The target is a phospholipase D-like domain-containing protein from Gammaproteobacteria.

Target sequence: MPLAIGTDDTLQSLSRSEASQALASLVAACSRSLWIRVPLLDELTADSEVCEAIKTMAISSERIDIRILFDDHDNAIRDGHRIVHLARRLPSRLQLRQTQQDDRDAQACHAIGDGTGLFEAKGWPRPDRVHLCGHRLPRAPRLARDFREHWERAGGNPELRELRL

Starting minibinder sequence: SESIKLRKADVLKKIGDDNKNVTKAFKLGKNLFLEKEGDNYFLVLLGKKNEILFQVKAKANKKAEKELLKKFKEGAKEFIKSQ

Here is the predicted structure of the unmutated complex.
Amino acid sequence: MPLAIGTDDTLQSLSRSEASQALASLVAACSRSLWIRVPLLDELTADSEVCEAIKTMAISSERIDIRILFDDHDNAIRDGHRIVHLARRLPSRLQLRQTQQDDRDAQACHAIGDGTGLFEAKGWPRPDRVHLCGHRLPRAPRLARDFREHWERAGGNPELRELRL
Amino acid sequence: SESIKLRKADVLKKIGDDNKNVTKAFKLGKNLFLEKEGDNYFLVLLGKKNEILFQVKAKANKKAEKELLKKFKEGAKEFIKSQ
């Protein structure tokens, strides 16, 4: 049941229990970029189906650009999180950064595929609804611009990068 | 060059119709969108590669609808002049 990024603007409204499958389907549909913003690194991105989809995307091409921006983490480094290990092995294709304190947003939980596909679970872990769309305009571009700005600010703090995330 | 055409009734209706917490987007013209997120409204013009060429953000409530429309019109005029 593949999602069609760039052409299918059908908005799917899903339950919380469908979130991991929805995110994995967005990842599987990406061909170039995947930008993920989550409140905690060790939730949705720790799901086995999501991790496998991200790995498959990351190894598919040297031009892949996967970015995970998170506000906080719990046990991710201590437990040997699959995505953290993958990021260390493929640092040009998969990068993790922690937001600066001023950029934290407890409501922000989304993933942008190829600039226009969008998974959104506002208020995770207790979202009202989960949304998935292959062509979400203008929201996906708006969130991508916000993501880029916060991403660049997060990269300006070498001490946070020393956490090896 | 090409002008951005906005009908007052279309904009005022979309701004005032829905106060739900659900994000909604309305296509107002070629690559021109009005997106409502909570109490925030965004008038957004996208380029051919879906890049943001122009954006105006405003908060709205019923008492400030005229000022919101004025702000959007001013933003659109300024963008057209910068072309």

All structures and outcomes here are computed rather than measured, with the effect of each substitution inferred from a prediction of the interface.

Problem: What does Q55D, on the binder's fourth strand, do to the starting design?

Solution: It is predicted to boost binding. The binder's Gln55 only grazes the target's Arg142 and Arg145, whereas Asp55 forms a salt bridge with Arg145. Pairing opposite charges probably outweighs the packing lost between binder Glu35 and target Arg142. Q55D is carried forward.

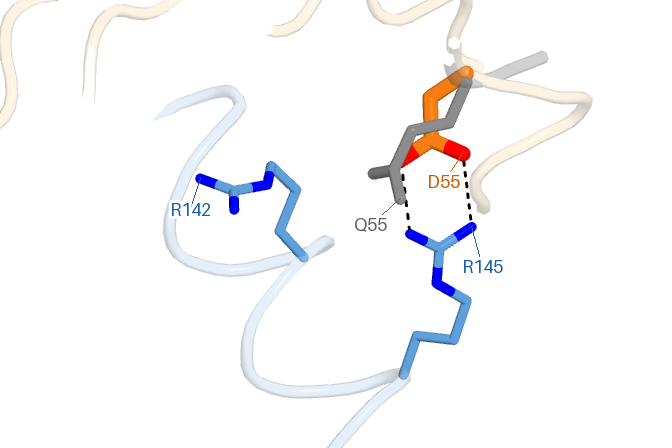
Q55D is shown with the old side chain in gray, the new one in orange, and the target's Arg142 and Arg145 in blue. Throughout, dashed lines are the polar contacts of just the one model drawn; a bond that most other predictions lack is treated as absent in the text.

Problem: How does E37Y, on the second strand, compare with the best design so far?

Solution: The variant is predicted to bind worse. Binder Glu37 makes salt bridges with the target's Lys122, Arg139 and Arg142. Tyr37 instead hydrogen-bonds to target Glu120 and Arg139 and rests against the latter, but these contacts apparently cannot replace a negative charge among basic residues. Glu37 stays.

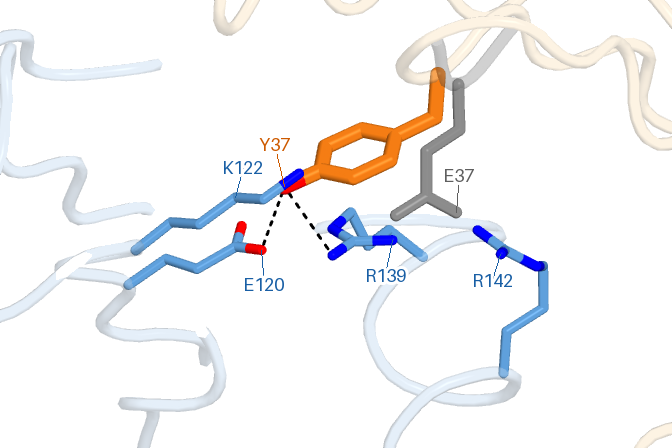
E37Y is shown with the target's Glu120, Lys122, Arg139 and Arg142.

Problem: What happens with E37W at the same position?

Solution: The result is a large predicted loss. Trp37 lies against target Arg139, but the salt bridges are gone. Binder Thr23 and Val44 also lose their packing against target Arg139 and Arg142, respectively, suggesting that the bulky ring disturbs its neighbours. The substitution is dropped.

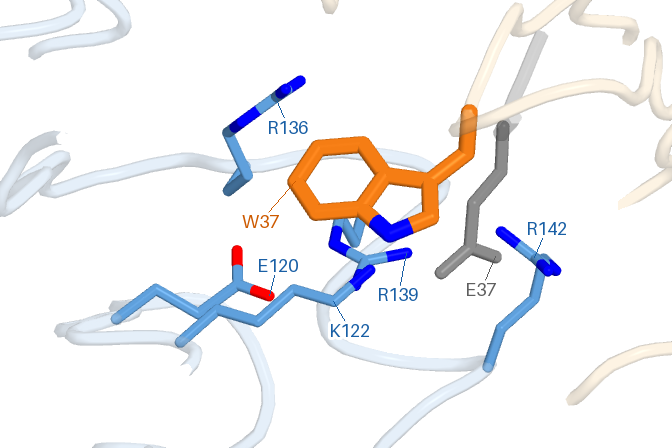
E37W appears with the target's Glu120, Lys122, Arg136, Arg139 and Arg142.

Problem: How does T23S + E37W fare, with the binder's second helix changed as well?

Solution: This pair is predicted to bind far worse than the best design so far. Where binder Thr23 rests against target Arg139, Ser23 hydrogen-bonds to target Arg136. Trp37 only brushes the target's Lys122 and Arg139. Since E37W alone fares similarly, the missing acid is the likely cause. Neither substitution is kept.

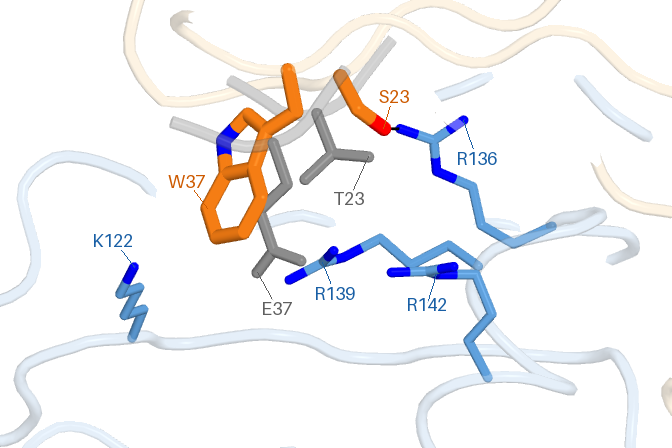
T23S + E37W is drawn with the target's Lys122, Arg136, Arg139 and Arg142.

Problem: What follows from V22H + F42Q, on the second helix and third strand?

Solution: The step is predicted to diminish binding and is set aside. Binder Val22 touches target His131, while His22 finds no stable partner. Gln42 keeps Phe42's contact with target Arg142 and adds a hydrogen bond, but binder Thr23 loses target Arg139. Reduced nonpolar contact may be responsible, though the two substitutions cannot be judged separately.

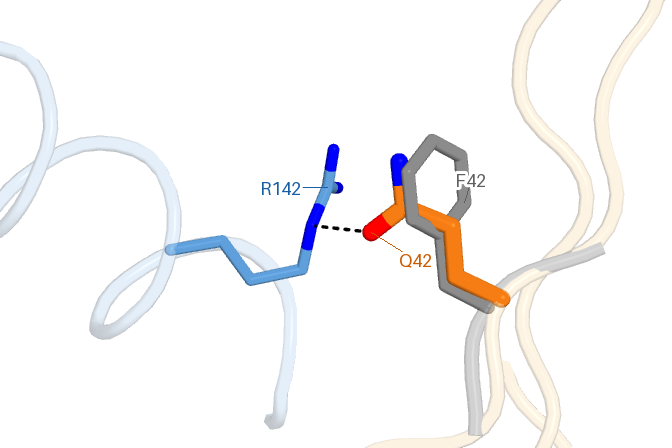
F42Q is shown beside the target's Arg142.

Problem: What is the effect of L46G + N50M, on the third strand and the following loop?

Solution: A large predicted loss follows, and the pair is discarded. Binder Leu46 covers the target's Leu137, Pro138 and Pro141, and binder Asn50 meets target Thr116 and Leu137. The variant cannot be placed reliably, so its contacts are unknown. Glycine plausibly leaves a nonpolar patch uncovered, but methionine may also contribute.

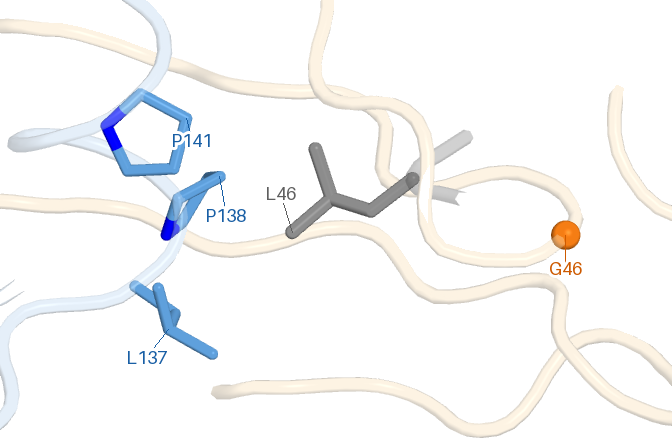
L46G is laid onto the earlier design's pose beside the target's Leu137, Pro138 and Pro141.

Problem: How does the loop substitution N50F perform by itself?

Solution: It is predicted to bind far worse. Binder Asn50 sits against target Thr116 and Leu137, but with Phe50 no dependable arrangement of the complex emerges. The ring might crowd the site, or the loop might need a backbone shape that asparagine adopts more readily. Asn50 is retained.

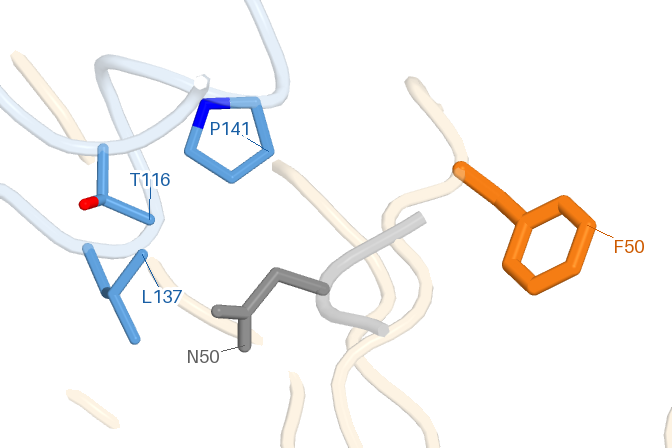
N50F is overlaid on the earlier design's pose with the target's Thr116, Leu137 and Pro141.

Problem: What does D55T do on the fourth strand?

Solution: It brings a predicted loss. Binder Asp55's salt bridge to target Arg145 gives way to a glancing contact from Thr55. Threonine, like the original glutamine, is polar but neutral, so polarity without charge seems insufficient here. Asp55 stays.

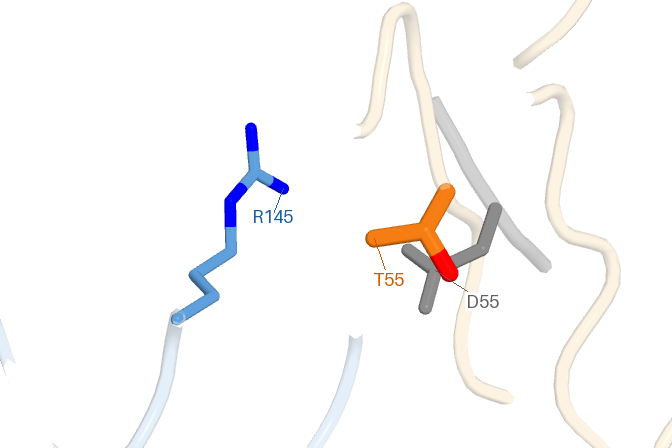
D55T is shown next to the target's Arg145.

Problem: And what does D55Y do there?

Solution: This substitution is predicted to diminish binding sharply and is rejected. Tyr55 leans on target Arg145 without a salt bridge, and binder Val44 loses its packing against target Arg142. The ring's bulk may add to the cost of removing the charge.

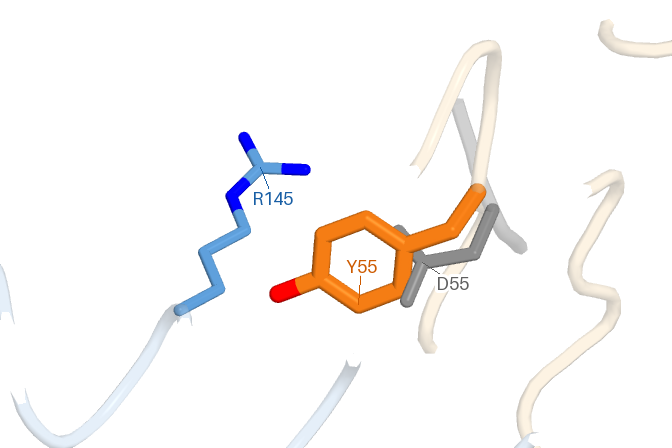
D55Y appears beside the target's Arg145.

Problem: How does E37Q + I52W, on the second strand and the loop before the fourth, compare?

Solution: The combination is predicted to bind worse. Gln37 hydrogen-bonds to target Arg139 and Arg142 in place of Glu37's salt bridges. Trp52, like Ile52, contacts the target's Pro141, Arg142 and Arg145. Binder Asp55 gains a salt bridge to target Arg142, while binder Asn50 loses target Thr116. The missing charge fits the earlier results at position 37, but tryptophan's share is unknown. Neither is kept.

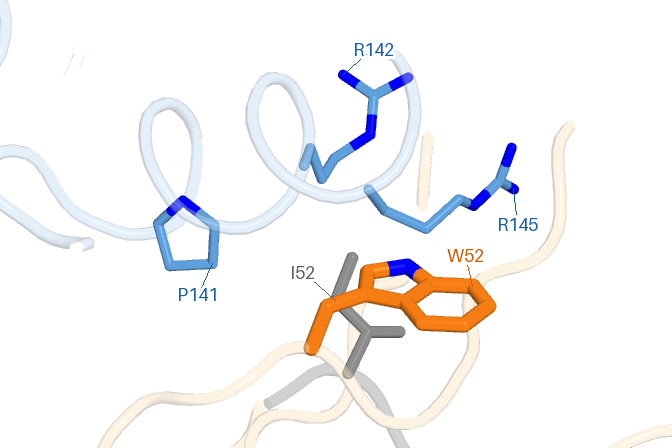
I52W is drawn with the target's Pro141, Arg142 and Arg145.

Problem: What comes of V44D, which puts an acid on the third strand?

Solution: The predicted loss is large. Binder Val44 nestles against target Pro138 and Arg142. Asp44 still touches the proline and forms a salt bridge with the arginine, yet binder Glu35 and Leu46 lose packing against target Arg139 and Pro141, respectively. Stripping water from a carboxylate in nonpolar surroundings probably costs more than the bridge returns. Val44 remains.

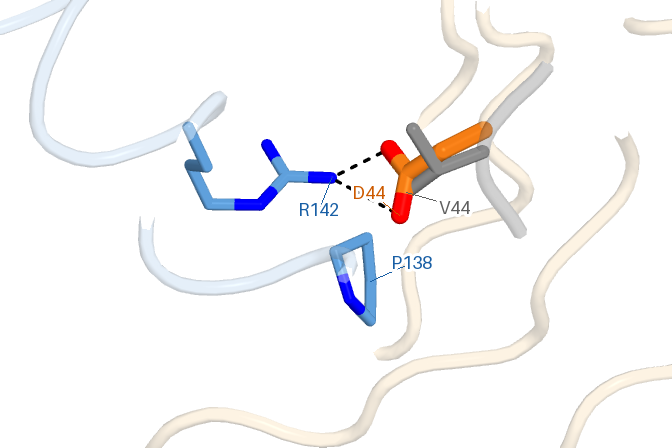
V44D is shown with the target's Pro138 and Arg142.

Problem: What happens when F42D + L46G changes two third-strand positions?

Solution: The variant is predicted to bind far worse and is abandoned. Binder Phe42 normally lies against target Arg142, and binder Leu46 against target Leu137, Pro138 and Pro141. Without them, the binder's placement is too uncertain to describe. Both steps containing L46G end this way, which points toward the leucine without isolating its role.

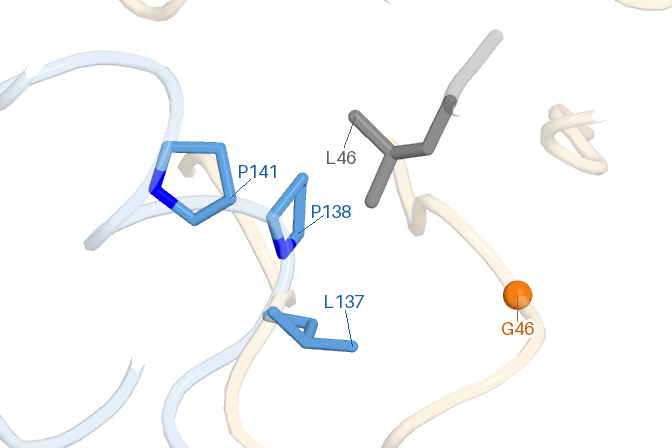
L46G is superimposed on the earlier design's pose with the target's Leu137, Pro138 and Pro141.

Problem: How does V22S + E35Q, on the second helix and second strand, fare?

Solution: It is predicted to diminish binding. Ser22 exchanges Val22's contact with target His131 for a faint one with target Arg139. Gln35 still meets target Pro138 but lacks Glu35's packing against Arg139 and salt bridge to target Arg142. Binder Thr23 also loses Arg139, and binder Glu37 loses its bridge to target Lys122. A weakened charge network is plausible, though either substitution could contribute. Both are dropped.

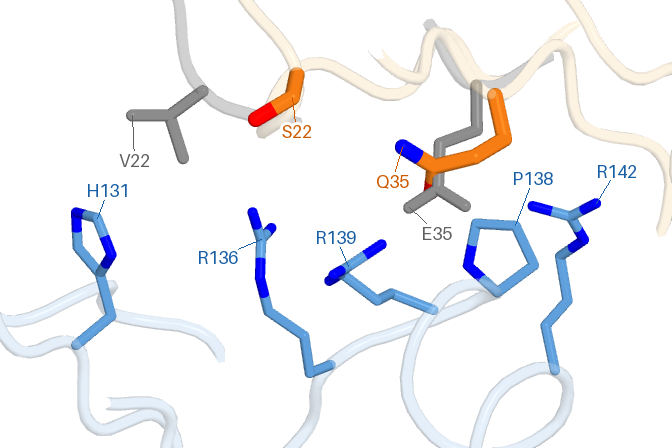
V22S + E35Q appears with the target's His131, Arg136, Pro138, Arg139 and Arg142.

Problem: What does F33Y do by adding a hydroxyl on the second strand?

Solution: The outcome is a predicted loss. Binder Phe33 and Tyr33 both sit against target Leu137 and Pro138, so the contacts do not explain the difference. The best design so far still carries only Q55D.

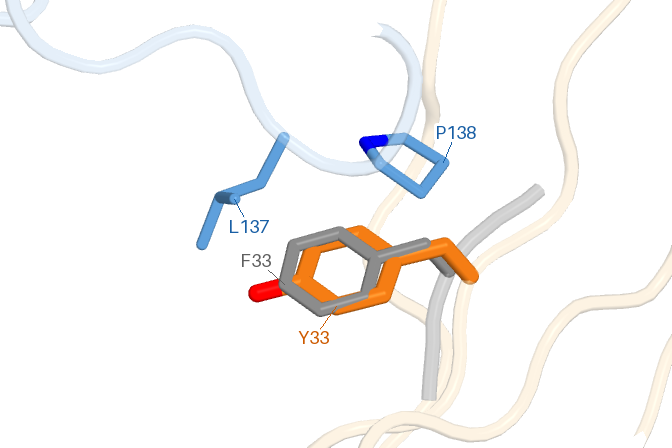
F33Y is shown with the target's Leu137 and Pro138.

Problem: What results from A25L + I52V, on the second helix and the loop before the fourth strand?

Solution: The pair is predicted to bind better. Binder Ala25 grazes target Leu137 and Pro138, whereas Leu25 has no lasting target contact. Val52 preserves Ile52's contacts with target Pro141, Arg142 and Arg145. Binder Ser3 gains a hydrogen bond to the backbone of target Leu137, and binder Thr23 loses target Arg139. The binder may settle a little differently, but neither substitution can be credited alone. Both are carried forward.

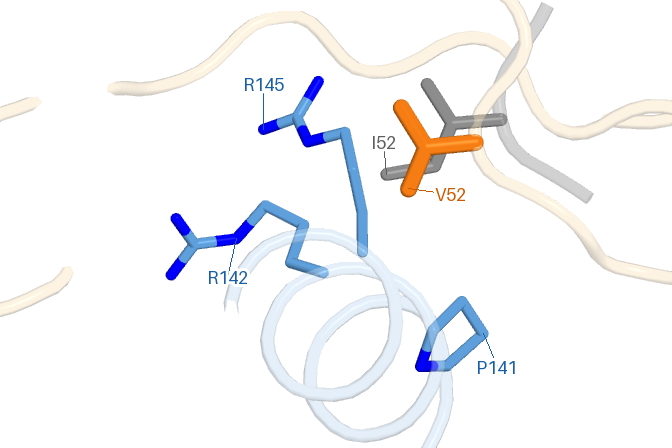
I52V is drawn beside the target's Pro141, Arg142 and Arg145.

Problem: How does F33Y + E37D, both on the second strand, affect this updated design?

Solution: It yields a predicted gain, and both substitutions are kept. Tyr33 retains the contacts with target Leu137 and Pro138. Asp37 keeps the salt bridges to target Lys122, Arg139 and Arg142, while shedding Glu37's packing against Arg139 and its close approach to target Glu120. The shorter acid may therefore ease repulsion between like charges. F33Y's earlier predicted loss hints that E37D is responsible, but that step used a different background.

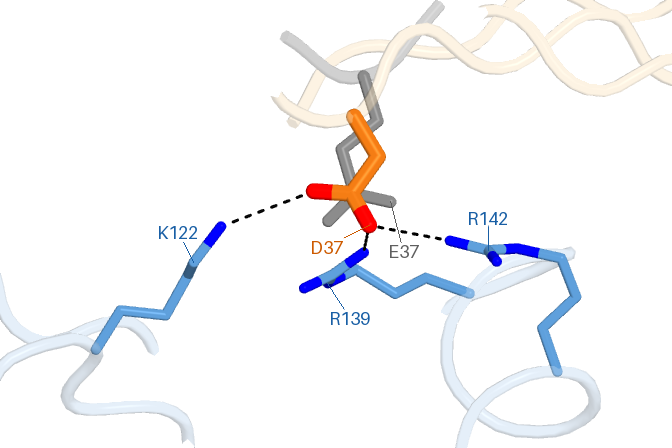
E37D is shown with the target's Lys122, Arg139 and Arg142.

Problem: What happens when S3Y + Y33W enlarges side chains on the first and second strands?

Solution: This variant is predicted to bind worse. Tyr3 loses Ser3's hydrogen bond to the backbone of target Leu137, while Trp33 still covers target Leu137 and Pro138. Binder Leu25 gains contact with target Arg136 and Pro138. However, the binder also loses Ser1's hydrogen bond to Arg136, Glu35's packing against Pro138 and Asp37's salt bridge to target Arg142. One or both larger rings may shift the fit, and neither is kept.

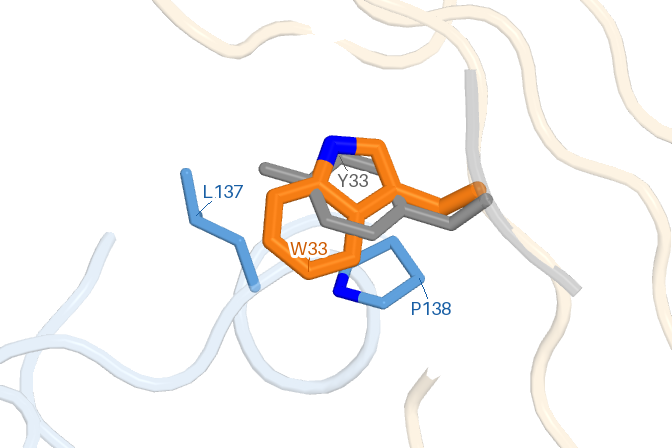
Y33W appears with the target's Leu137 and Pro138.

Problem: What does the second-strand substitution E35Q do on its own?

Solution: It is predicted to diminish binding greatly. Binder Glu35 rests against target Pro138 and Arg139 and forms salt bridges with target Arg139 and Arg142. With Gln35, the complex has no trustworthy arrangement. Glutamine is nearly the same size, so the lost charge is the likeliest explanation. Glu35 stays.

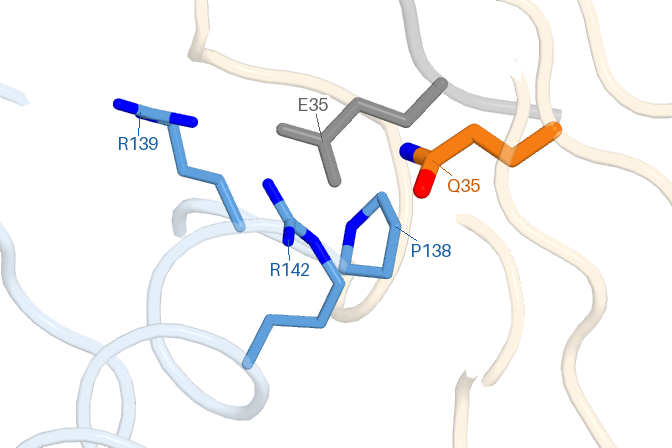
E35Q is laid onto the earlier design's pose with the target's Pro138, Arg139 and Arg142.

The best design overall carries A25L + F33Y + E37D + I52V + Q55D. It is predicted to bind far better than the start, and its interface is modelled with confidence.

Final sequence: SESIKLRKADVLKKIGDDNKNVTKLFKLGKNLYLEKDGDNYFLVLLGKKNEVLFDVKAKANKKAEKELLKKFKEGAKEFIKSQ

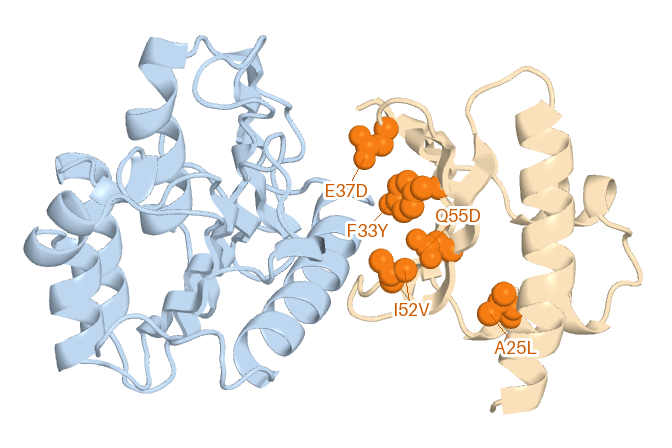
The final complex shows the target in pale blue and the binder in pale orange, with side chains that differ from the start as orange spheres.

The predictions favor a binder that meets this target's basic residues with acids: Glu35 for the target's Arg139 and Arg142, Asp37 for those arginines and target Lys122, and Asp55 for target Arg145. The shorter acid may suit position 37 because target Glu120 lies nearby.

They also favor a largely nonpolar surface beside those acids. The binder's Tyr33, Val44, Leu46 and Val52 together cover the target's Leu137, Pro138 and Pro141, while binder Phe42 lies against target Arg142. The binder's Ser1 and Ser3 add hydrogen bonds to target Arg136 and Leu137, respectively.

The predictions argue against neutral replacements at binder positions 35, 37 and 55, an acid at 44, and phenylalanine at 50. Glycine at 46, polar residues at 22 and 42, and extra bulk at 3 and 33 also look unfavorable, although that evidence comes mainly from paired substitutions.